A binder for the peroxide-responsive repressor PerR from Eubacteriales faced a mixed chemical problem. The site set aromatic and aliphatic side chains among charged and amide groups, so covering its greasy parts meant also accommodating polar atoms that would otherwise be satisfied by water. All structures and binding effects described here were computed, and none was measured.

The target sequence was: MKYSRQRRLILDIVKSNPVHPTAEWVYQQAREEMPSIGIATVYRNLNALSNIGEIERISSADGIDRFDGNAAEHYHMQCCKCGKLIDLKAKDTAALEELRKVINTTFDVAGEDITVTTTLLRGVCDKCADTKN

The starting nanobody was: QVQLVESGGGLVQSGDSLRLSCTASGRTSSIFGTGWYRQAPGKRRELVADIFRLDLTEYADSVKGRFTISRDNTKDTVYLQMNSLKPEDTAVYYCNAEAWDRDGDYWGKGTQVTVSS

Computed backbone of the complex, before any changes:
Amino acid sequence: MKYSRQRRLILDIVKSNPVHPTAEWVYQQAREEMPSIGIATVYRNLNALSNIGEIERISSADGIDRFDGNAAEHYHMQCCKCGKLIDLKAKDTAALEELRKVINTTFDVAGEDITVTTTLLRGVCDKCADTKN
Amino acid sequence: QVQLVESGGGLVQSGDSLRLSCTASGRTSSIFGTGWYRQAPGKRRELVADIFRLDLTEYADSVKGRFTISRDNTKDTVYLQMNSLKPEDTAVYYCNAEAWDRDGDYWGKGTQVTVSS
Repeated sequence: MKYSRQRRLILDIVKSNPVHPTAEWVYQQAREEMPSIGIATVYRNLNALSNIGEIERISSADGIDRFDGNAAEHYHMQCCKCGKLIDLKAKDTAALEELRKVINTTFDVAGEDITVTTTLLRGVCDKCADTKN
Repeated sequence: QVQLVESGGGLVQSGDSLRLSCTASGRTSSIFGTGWYRQAPGKRRELVADIFRLDLTEYADSVKGRFTISRDNTKDTVYLQMNSLKPEDTAVYYCNAEAWDRDGDYWGKGTQVTVSS
């Protein structure tokens, strides 16, 4: 057991959520299990978990932070129209490997392989693409 | 890095009001929480009030109903409105900020509040 009861609860809430919860949503869920948990505790544990790589914090242009229980390397797109944060799923893993190779050959970075922990892209989601423009 | 500058402290009489200001500069977009702590002579530093994203707030029991924390994001400034001050509120008041991607806190230098009877 390496984590406190509060930290384990917060981690479980983030990992069980199929969407990218906000700290406020995590707080609401945590209070159902631990009514005395404070908002400060939630933020500090989300920060600690993110700092050690158990979860990933996704900073969005709207200033609302979200958390991803899948800390594996992947990509997100924020919709320019509605602000929704979308996981980008590659067609296959070979395509991601080729993208990593291109990233590593494109930038002038001395002596090290570039790894992607999170990348925020901008675009228009499917729902907003159906609207008038 | 984040720098915090407090202002608004002073000497007042029991029952008076004061408003403290804490202005942040530097990488302020990473701040998720800002708060006020106080330390009276011979006592431990204690939380007075803090404010998080979406204006979610916490208060120490000893100040509830008398103190109000608020924020103006256009000025990167957090305020502590202190009403109905008592001699027991005499302390150095410190601004504190917590930010993503950092262990530990940022602290201001503090501002003295003295409440005479």

Residues are numbered sequentially along each chain, without an antibody numbering scheme. In the starting model, the binder's Phe32 in CDR1 lay against the target's Tyr43 and Asn47. CDR2 covered the target's Glu24, Ile39, Ala40 and Tyr43, while CDR3 ran past Arg44, Asn47 and Asn51 and reached Arg57, Asp65 and Phe67 on the strands. Each round made substitutions in the binder and was compared with the parent, the best design up to that point.

In round 1, R53P+A99T+R102Y was predicted to boost binding. Arg53 in CDR2 had formed a salt bridge with the target's Asp65 and a hydrogen bond to the Gly63 backbone. Proline gave up both but still rested on Tyr43, and may have stiffened the loop. CDR3 positions 99 and 102 kept their backbone hydrogen bonds to the target's Asn47. No single substitution could be credited, and all three passed into the new parent.

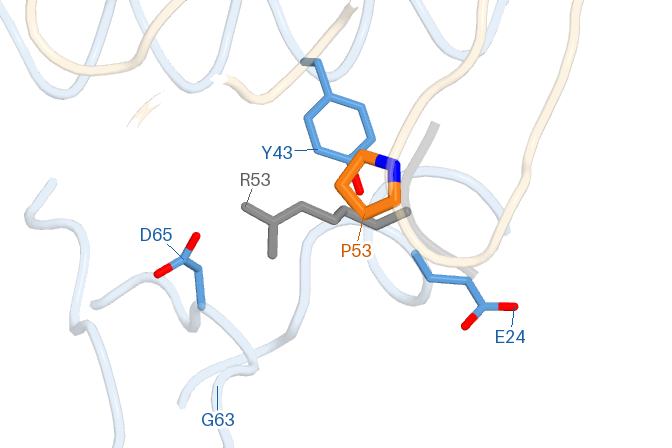
R53P is shown with target Glu24, Tyr43, Gly63 and Asp65, with the old side chain in gray, the new one in orange and the target's residues in blue. Here and below, any dashes link polar atoms that lie close in one sampled model; the text goes by what most predictions agree on, which may be fewer bonds.

Round 2 tried Y102T+D103T, with no appreciable change in predicted binding. Thr102 preserved the backbone bond to the target's Asn47, an interaction that needs no particular side chain. Asp103 had only grazed the target's Asn51 in this comparison, so little seemed lost when threonine made no lasting contact. The parent stayed.

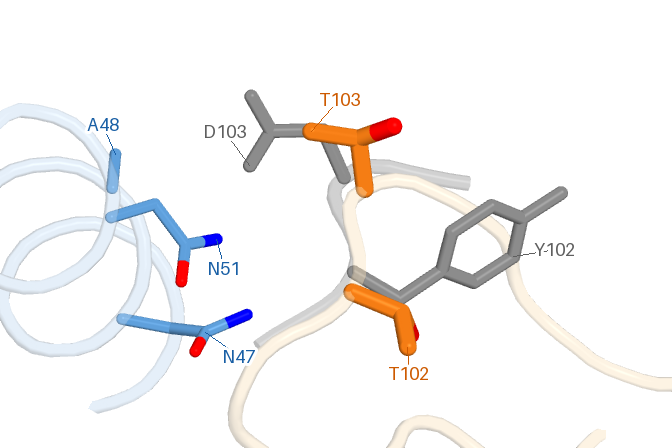
Y102T+D103T is shown with target Asn47, Ala48 and Asn51.

The round 3 variant, P53V+E98Y+W100N, was expected to be a much weaker binder. In the parent, Pro53 touched the target's Tyr43, Glu98 paired with Arg44, and Trp100 lay among Tyr43, Leu46, Asn47, Arg57 and Phe67 while hydrogen bonding to Asp65. The variant could not be placed reliably on the target, so its contacts were unknown. Losing the large indole ring was a plausible cause.

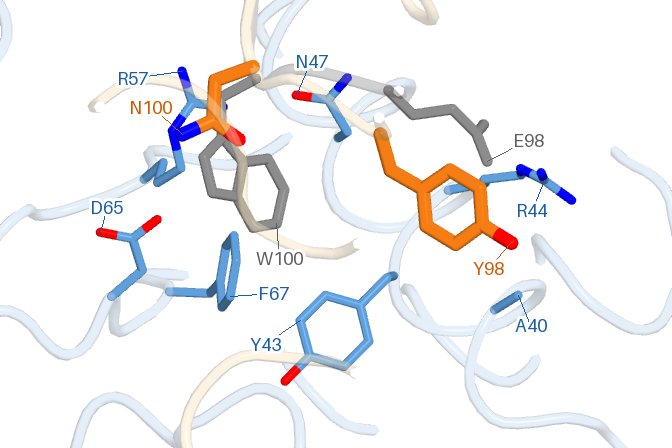
W100N and E98Y are shown with target residues including Tyr43, Arg44, Arg57, Asp65 and Phe67.

F32Y+E98L, in round 4, was predicted to boost binding and became the parent. Tyr32 covered the target's Tyr43 and Asn47 as phenylalanine had. Leu98 gave up the salt bridge to the target's Arg44 but still lay against it, and the binder's Asp105 took over the charge pairing. Arginine has a hydrocarbon stem and a charged tip, and this arrangement may have served both.

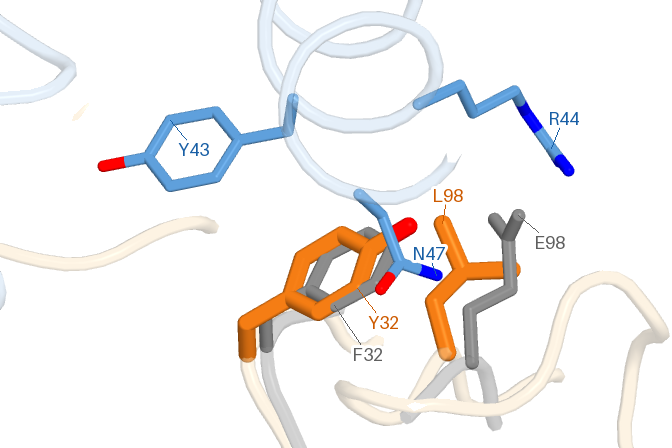
F32Y+E98L is shown with target Tyr43, Arg44 and Asn47.

Round 5 brought L98Q+D101L, which was predicted to diminish binding. Gln98 replaced nonpolar contact with a hydrogen bond to the target's Arg44. Leu101 lost aspartate's salt bridge to Arg57 and its backbone bond to Asn47, and the neighboring binder residues 102 and 103 lost hydrogen bonds too. This suggested a disturbed loop, and the parent was kept.

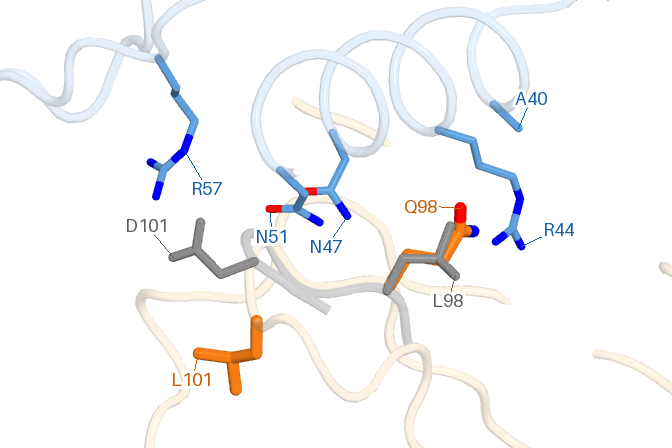
L98Q+D101L is shown with target Ala40, Arg44, Asn47, Asn51 and Arg57.

With Y32W+L98S, round 6 gave a design expected to be a weaker binder. The larger Trp32 stayed on the target's Tyr43 but touched Arg44 instead of Asn47, while the short Ser98 no longer held Arg44. The binder's Glu58 also lost its hydrogen bond to the Ala40 backbone. Either substitution could have been responsible.

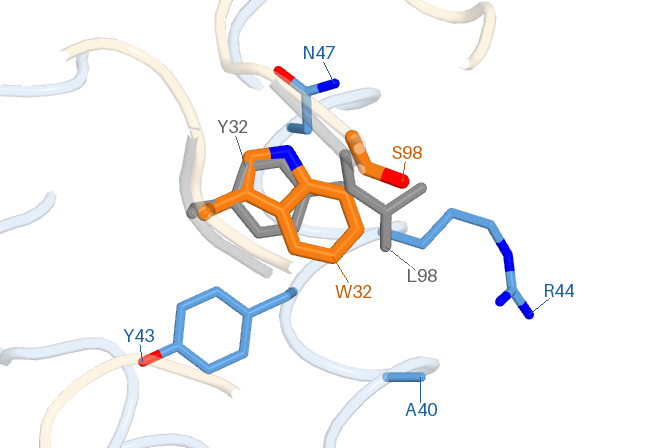
Y32W+L98S is shown with target Ala40, Tyr43, Arg44 and Asn47.

In round 7, L56I left predicted binding about the same and was not adopted. Isoleucine met the target's Glu24 and Ile39 as leucine had, so this CDR2 position apparently accepted either shape. The binder's Glu58 again lost its bond to Ala40, showing that this loss alone need not be costly.

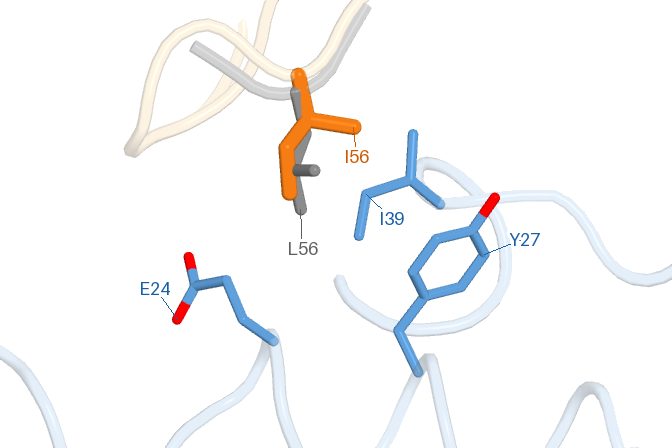
L56I is shown with target Glu24, Tyr27 and Ile39.

P53L+L56V+Y102F, tested in round 8, was predicted to diminish binding sharply. Leu53 still touched the target's Tyr43, Phe102 kept the backbone bond to Asn47, and the shorter Val56 held Ile39 but lost Glu24. These modest contact changes did not explain so large a drop, although removing proline may have loosened CDR2.

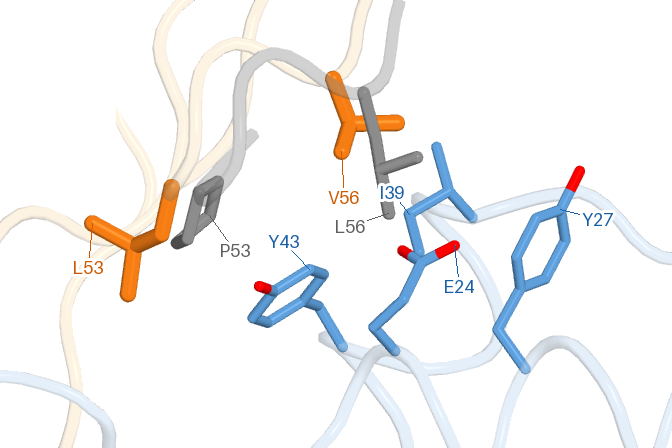
L56V and P53L are shown with target Glu24, Tyr27, Ile39 and Tyr43.

Round 9 introduced Y32Q+L54F, and the result was expected to be a far weaker binder. Gln32 stayed on the target's Tyr43 and hydrogen bonded to Asn47, while Phe54 added Ile64 to leucine's contact with Glu24. However, the binder's Trp100 lost its hold on Tyr43, Asn47 and Asp65. The new contacts probably came at the price of unseating that ring.

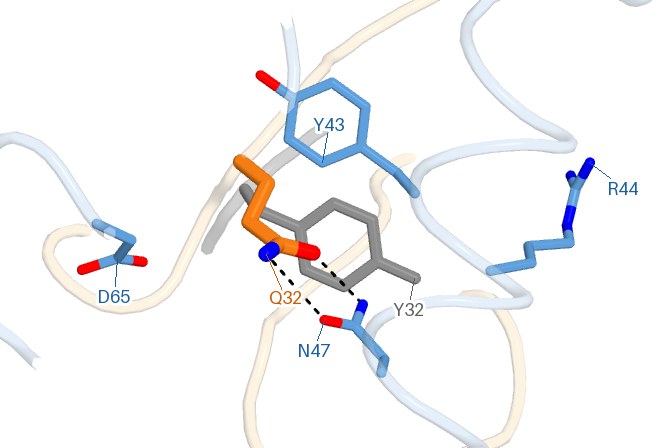
Y32Q is shown with target Tyr43, Arg44, Asn47 and Asp65.

Y32S+L56F+D103G was predicted in round 10 to diminish binding greatly. Ser32 kept the target's Tyr43 but lost Asn47, Phe56 kept Ile39 but exchanged Glu24 for Tyr27, and Gly103 dropped the hydrogen bond to Asn51. The binder's Pro53 and Leu54 left their partners as its Tyr37 and Asn96 reached Arg44, suggesting that the nanobody had shifted on the site.

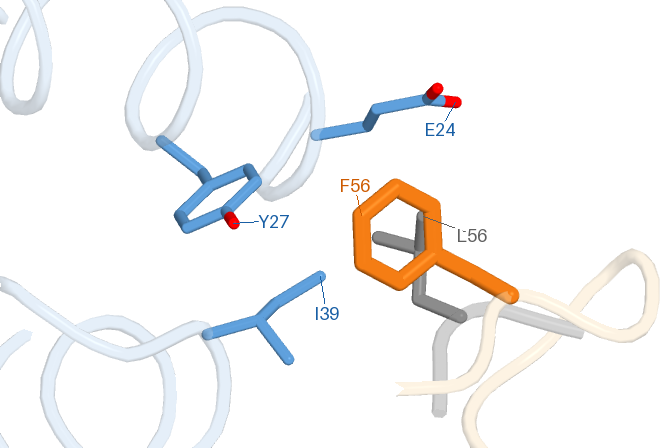
L56F is shown with target Glu24, Tyr27 and Ile39.

Round 11 made the reversion Y32F, which was predicted to leave binding essentially unchanged. Both rings covered the target's Tyr43 and Asn47, so the hydroxyl appeared dispensable. By inference, the gain in round 4 owed more to E98L. The parent retained Tyr32.

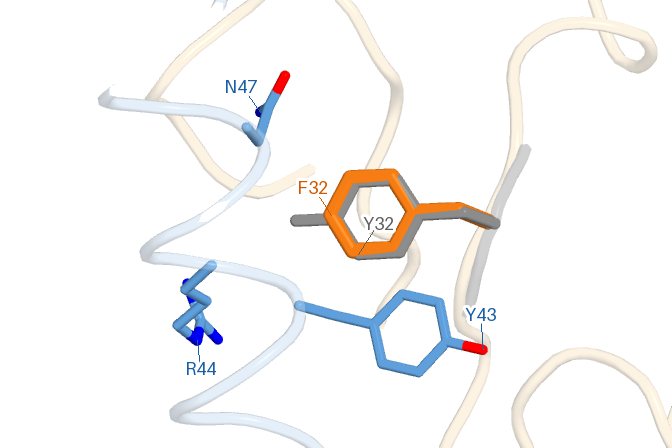
Y32F is shown with target Tyr43, Arg44 and Asn47.

W100N alone, in round 12, was expected to make a much weaker binder. Asparagine only brushed the target's Asn47, Asn51 and Arg57, losing the indole's broad contact and its hydrogen bond to Asp65. The binder's Asp101 also lost its bonds to Asn47 and Arg57. Tryptophan thus seemed to anchor the loop, and its removal could have accounted for round 3.

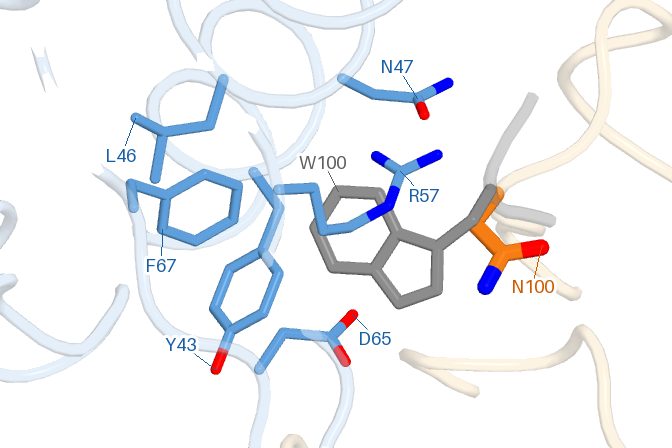
W100N is shown with target Tyr43, Leu46, Asn47, Arg57, Asp65 and Phe67.

For round 13, Y32H+L98F+Y102I was predicted to diminish binding. His32 left the target's Tyr43 and Asn47 and only skimmed Asp65, while Phe98 spread from Arg44 onto the vacated surface. Ile102 kept its backbone bond to Asn47, but the binder's Thr99 lost its own. A ring supplied from position 98 apparently did not make up for these losses.

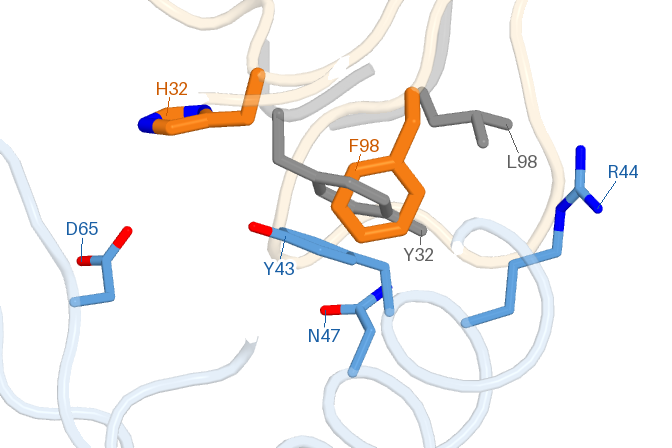
L98F and Y32H are shown with target Tyr43, Arg44, Asn47 and Asp65.

L54V made no clear difference to predicted binding in round 14. The shorter valine scarcely reached the target's Glu24, which implied that leucine's contact with this charged residue had contributed little. The parent was unchanged.

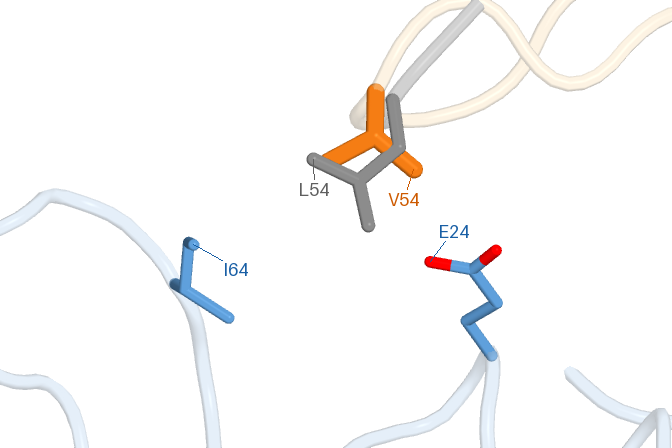
L54V is shown with target Glu24 and Ile64.

Round 15 combined Y32F+P53T+Y102K and was predicted to diminish binding severely. Phe32 kept the usual contacts and had been neutral alone, which pointed to the other substitutions. Thr53 hydrogen bonded to the target's Tyr43 instead of lying against it, and Lys102 lost the backbone bond to Asn47. The binder's Asp101 and Asp103 also let go of Arg57 and Asn51, respectively.

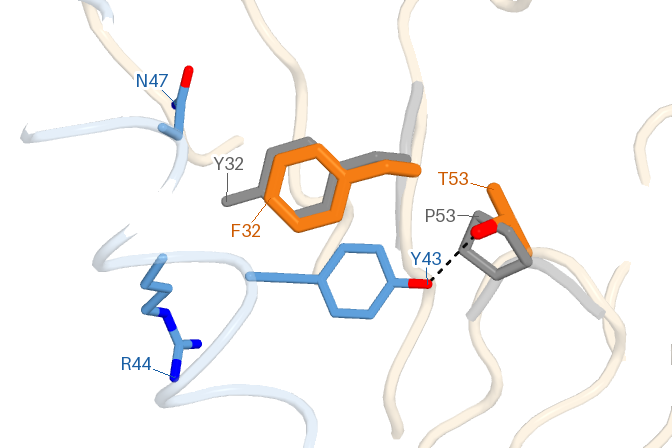
Y32F and P53T are shown with target Tyr43, Arg44 and Asn47.

The L98I variant of round 16 was expected to be a weaker binder. Isoleucine still touched the target's Arg44, so the contacts offered no explanation. Its branching close to the backbone may have fitted less well than leucine's shape.

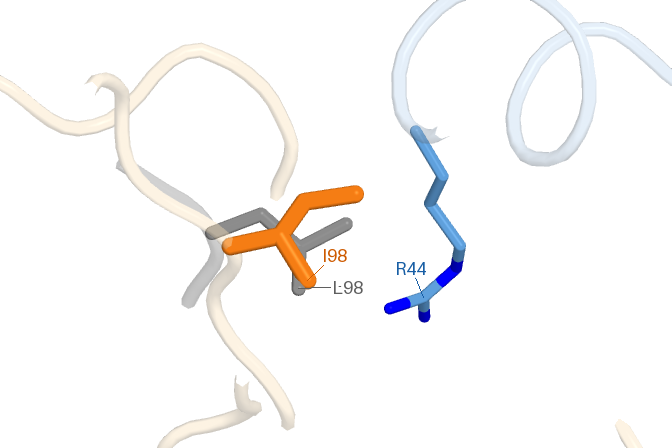
L98I is shown with target Arg44.

In round 17, D101G was predicted to boost binding and was carried forward. Glycine sacrificed the salt bridge to the target's Arg57, but its backbone now hydrogen bonded to Asn51 as well as Asn47. Exposed salt bridges are often worth little, and glycine's flexibility may have allowed a closer fit that the bulky leucine of round 5 could not adopt.

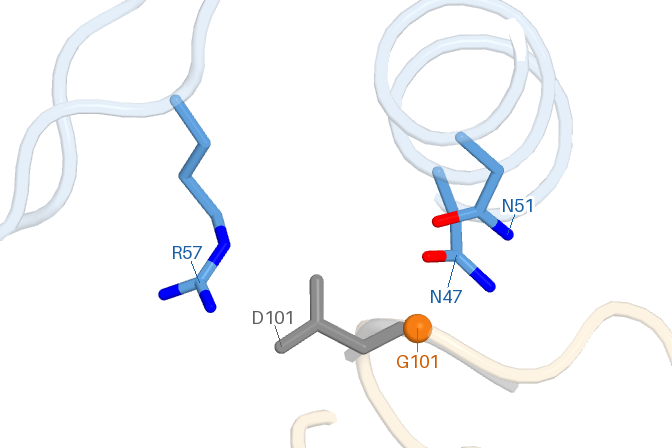
D101G is shown with target Asn47, Asn51 and Arg57.

Round 18 tested W100E, which was expected to be a far weaker binder. Glutamate formed a salt bridge with the target's Arg57 but abandoned Tyr43, Leu46, Asn47 and Phe67. It also put negative charge beside Asp65, where tryptophan had donated a hydrogen bond. As with asparagine, a smaller polar group seemed unable to replace the ring.

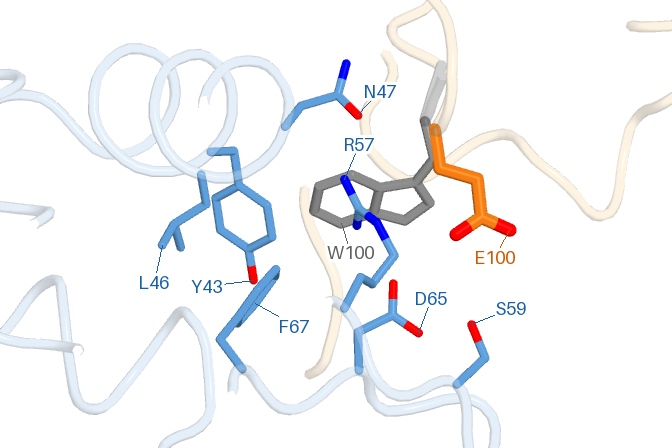
W100E is shown with target residues including Tyr43, Leu46, Arg57, Asp65 and Phe67.

The best design was that of round 17, carrying F32Y+R53P+E98L+A99T+D101G+R102Y. It was expected to be a much stronger binder than the starting nanobody, although its modelled interface was only moderately certain.

Its sequence was: QVQLVESGGGLVQSGDSLRLSCTASGRTSSIYGTGWYRQAPGKRRELVADIFPLDLTEYADSVKGRFTISRDNTKDTVYLQMNSLKPEDTAVYYCNALTWGYDGDYWGKGTQVTVSS

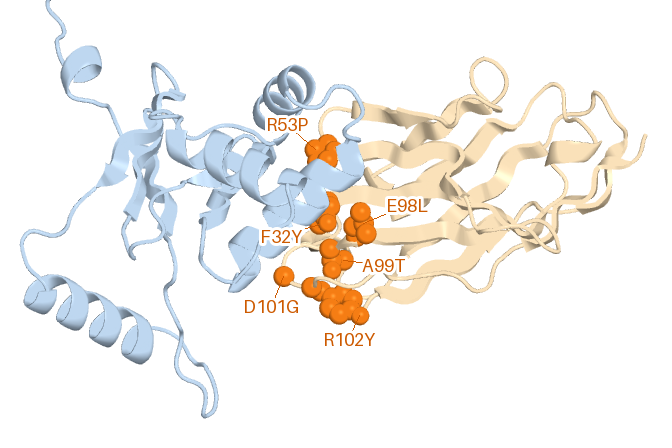
The final complex is shown with the target in pale blue, the binder in pale orange and side chains that differ from the start as orange spheres.

Overall, the predictions favored tryptophan at binder position 100, spanning the target's helix and strands and bonding to Asp65. They favored phenylalanine or tyrosine at 32 over Tyr43 and Asn47, and leucine at 98 against Arg44, with the binder's Asp105 pairing the charge. Glycine suited 101, within a stretch of CDR3 backbone that bonded to the target's Asn47 and Asn51. In CDR2, leucine or isoleucine served at 56 against Ile39, beside the untested Phe52 and Glu58. Proline at 53 was worth keeping, although it was never changed alone.

The predictions argued against small polar or acidic residues at 100 and isoleucine at 98. Less certainly, because the evidence came from combined substitutions, they disfavored other replacements at 32 and 98, bulky rings at 54 and 56, and lysine at 102. A new salt bridge or hydrogen bond did not pay when it came with the loss of well-fitted packing.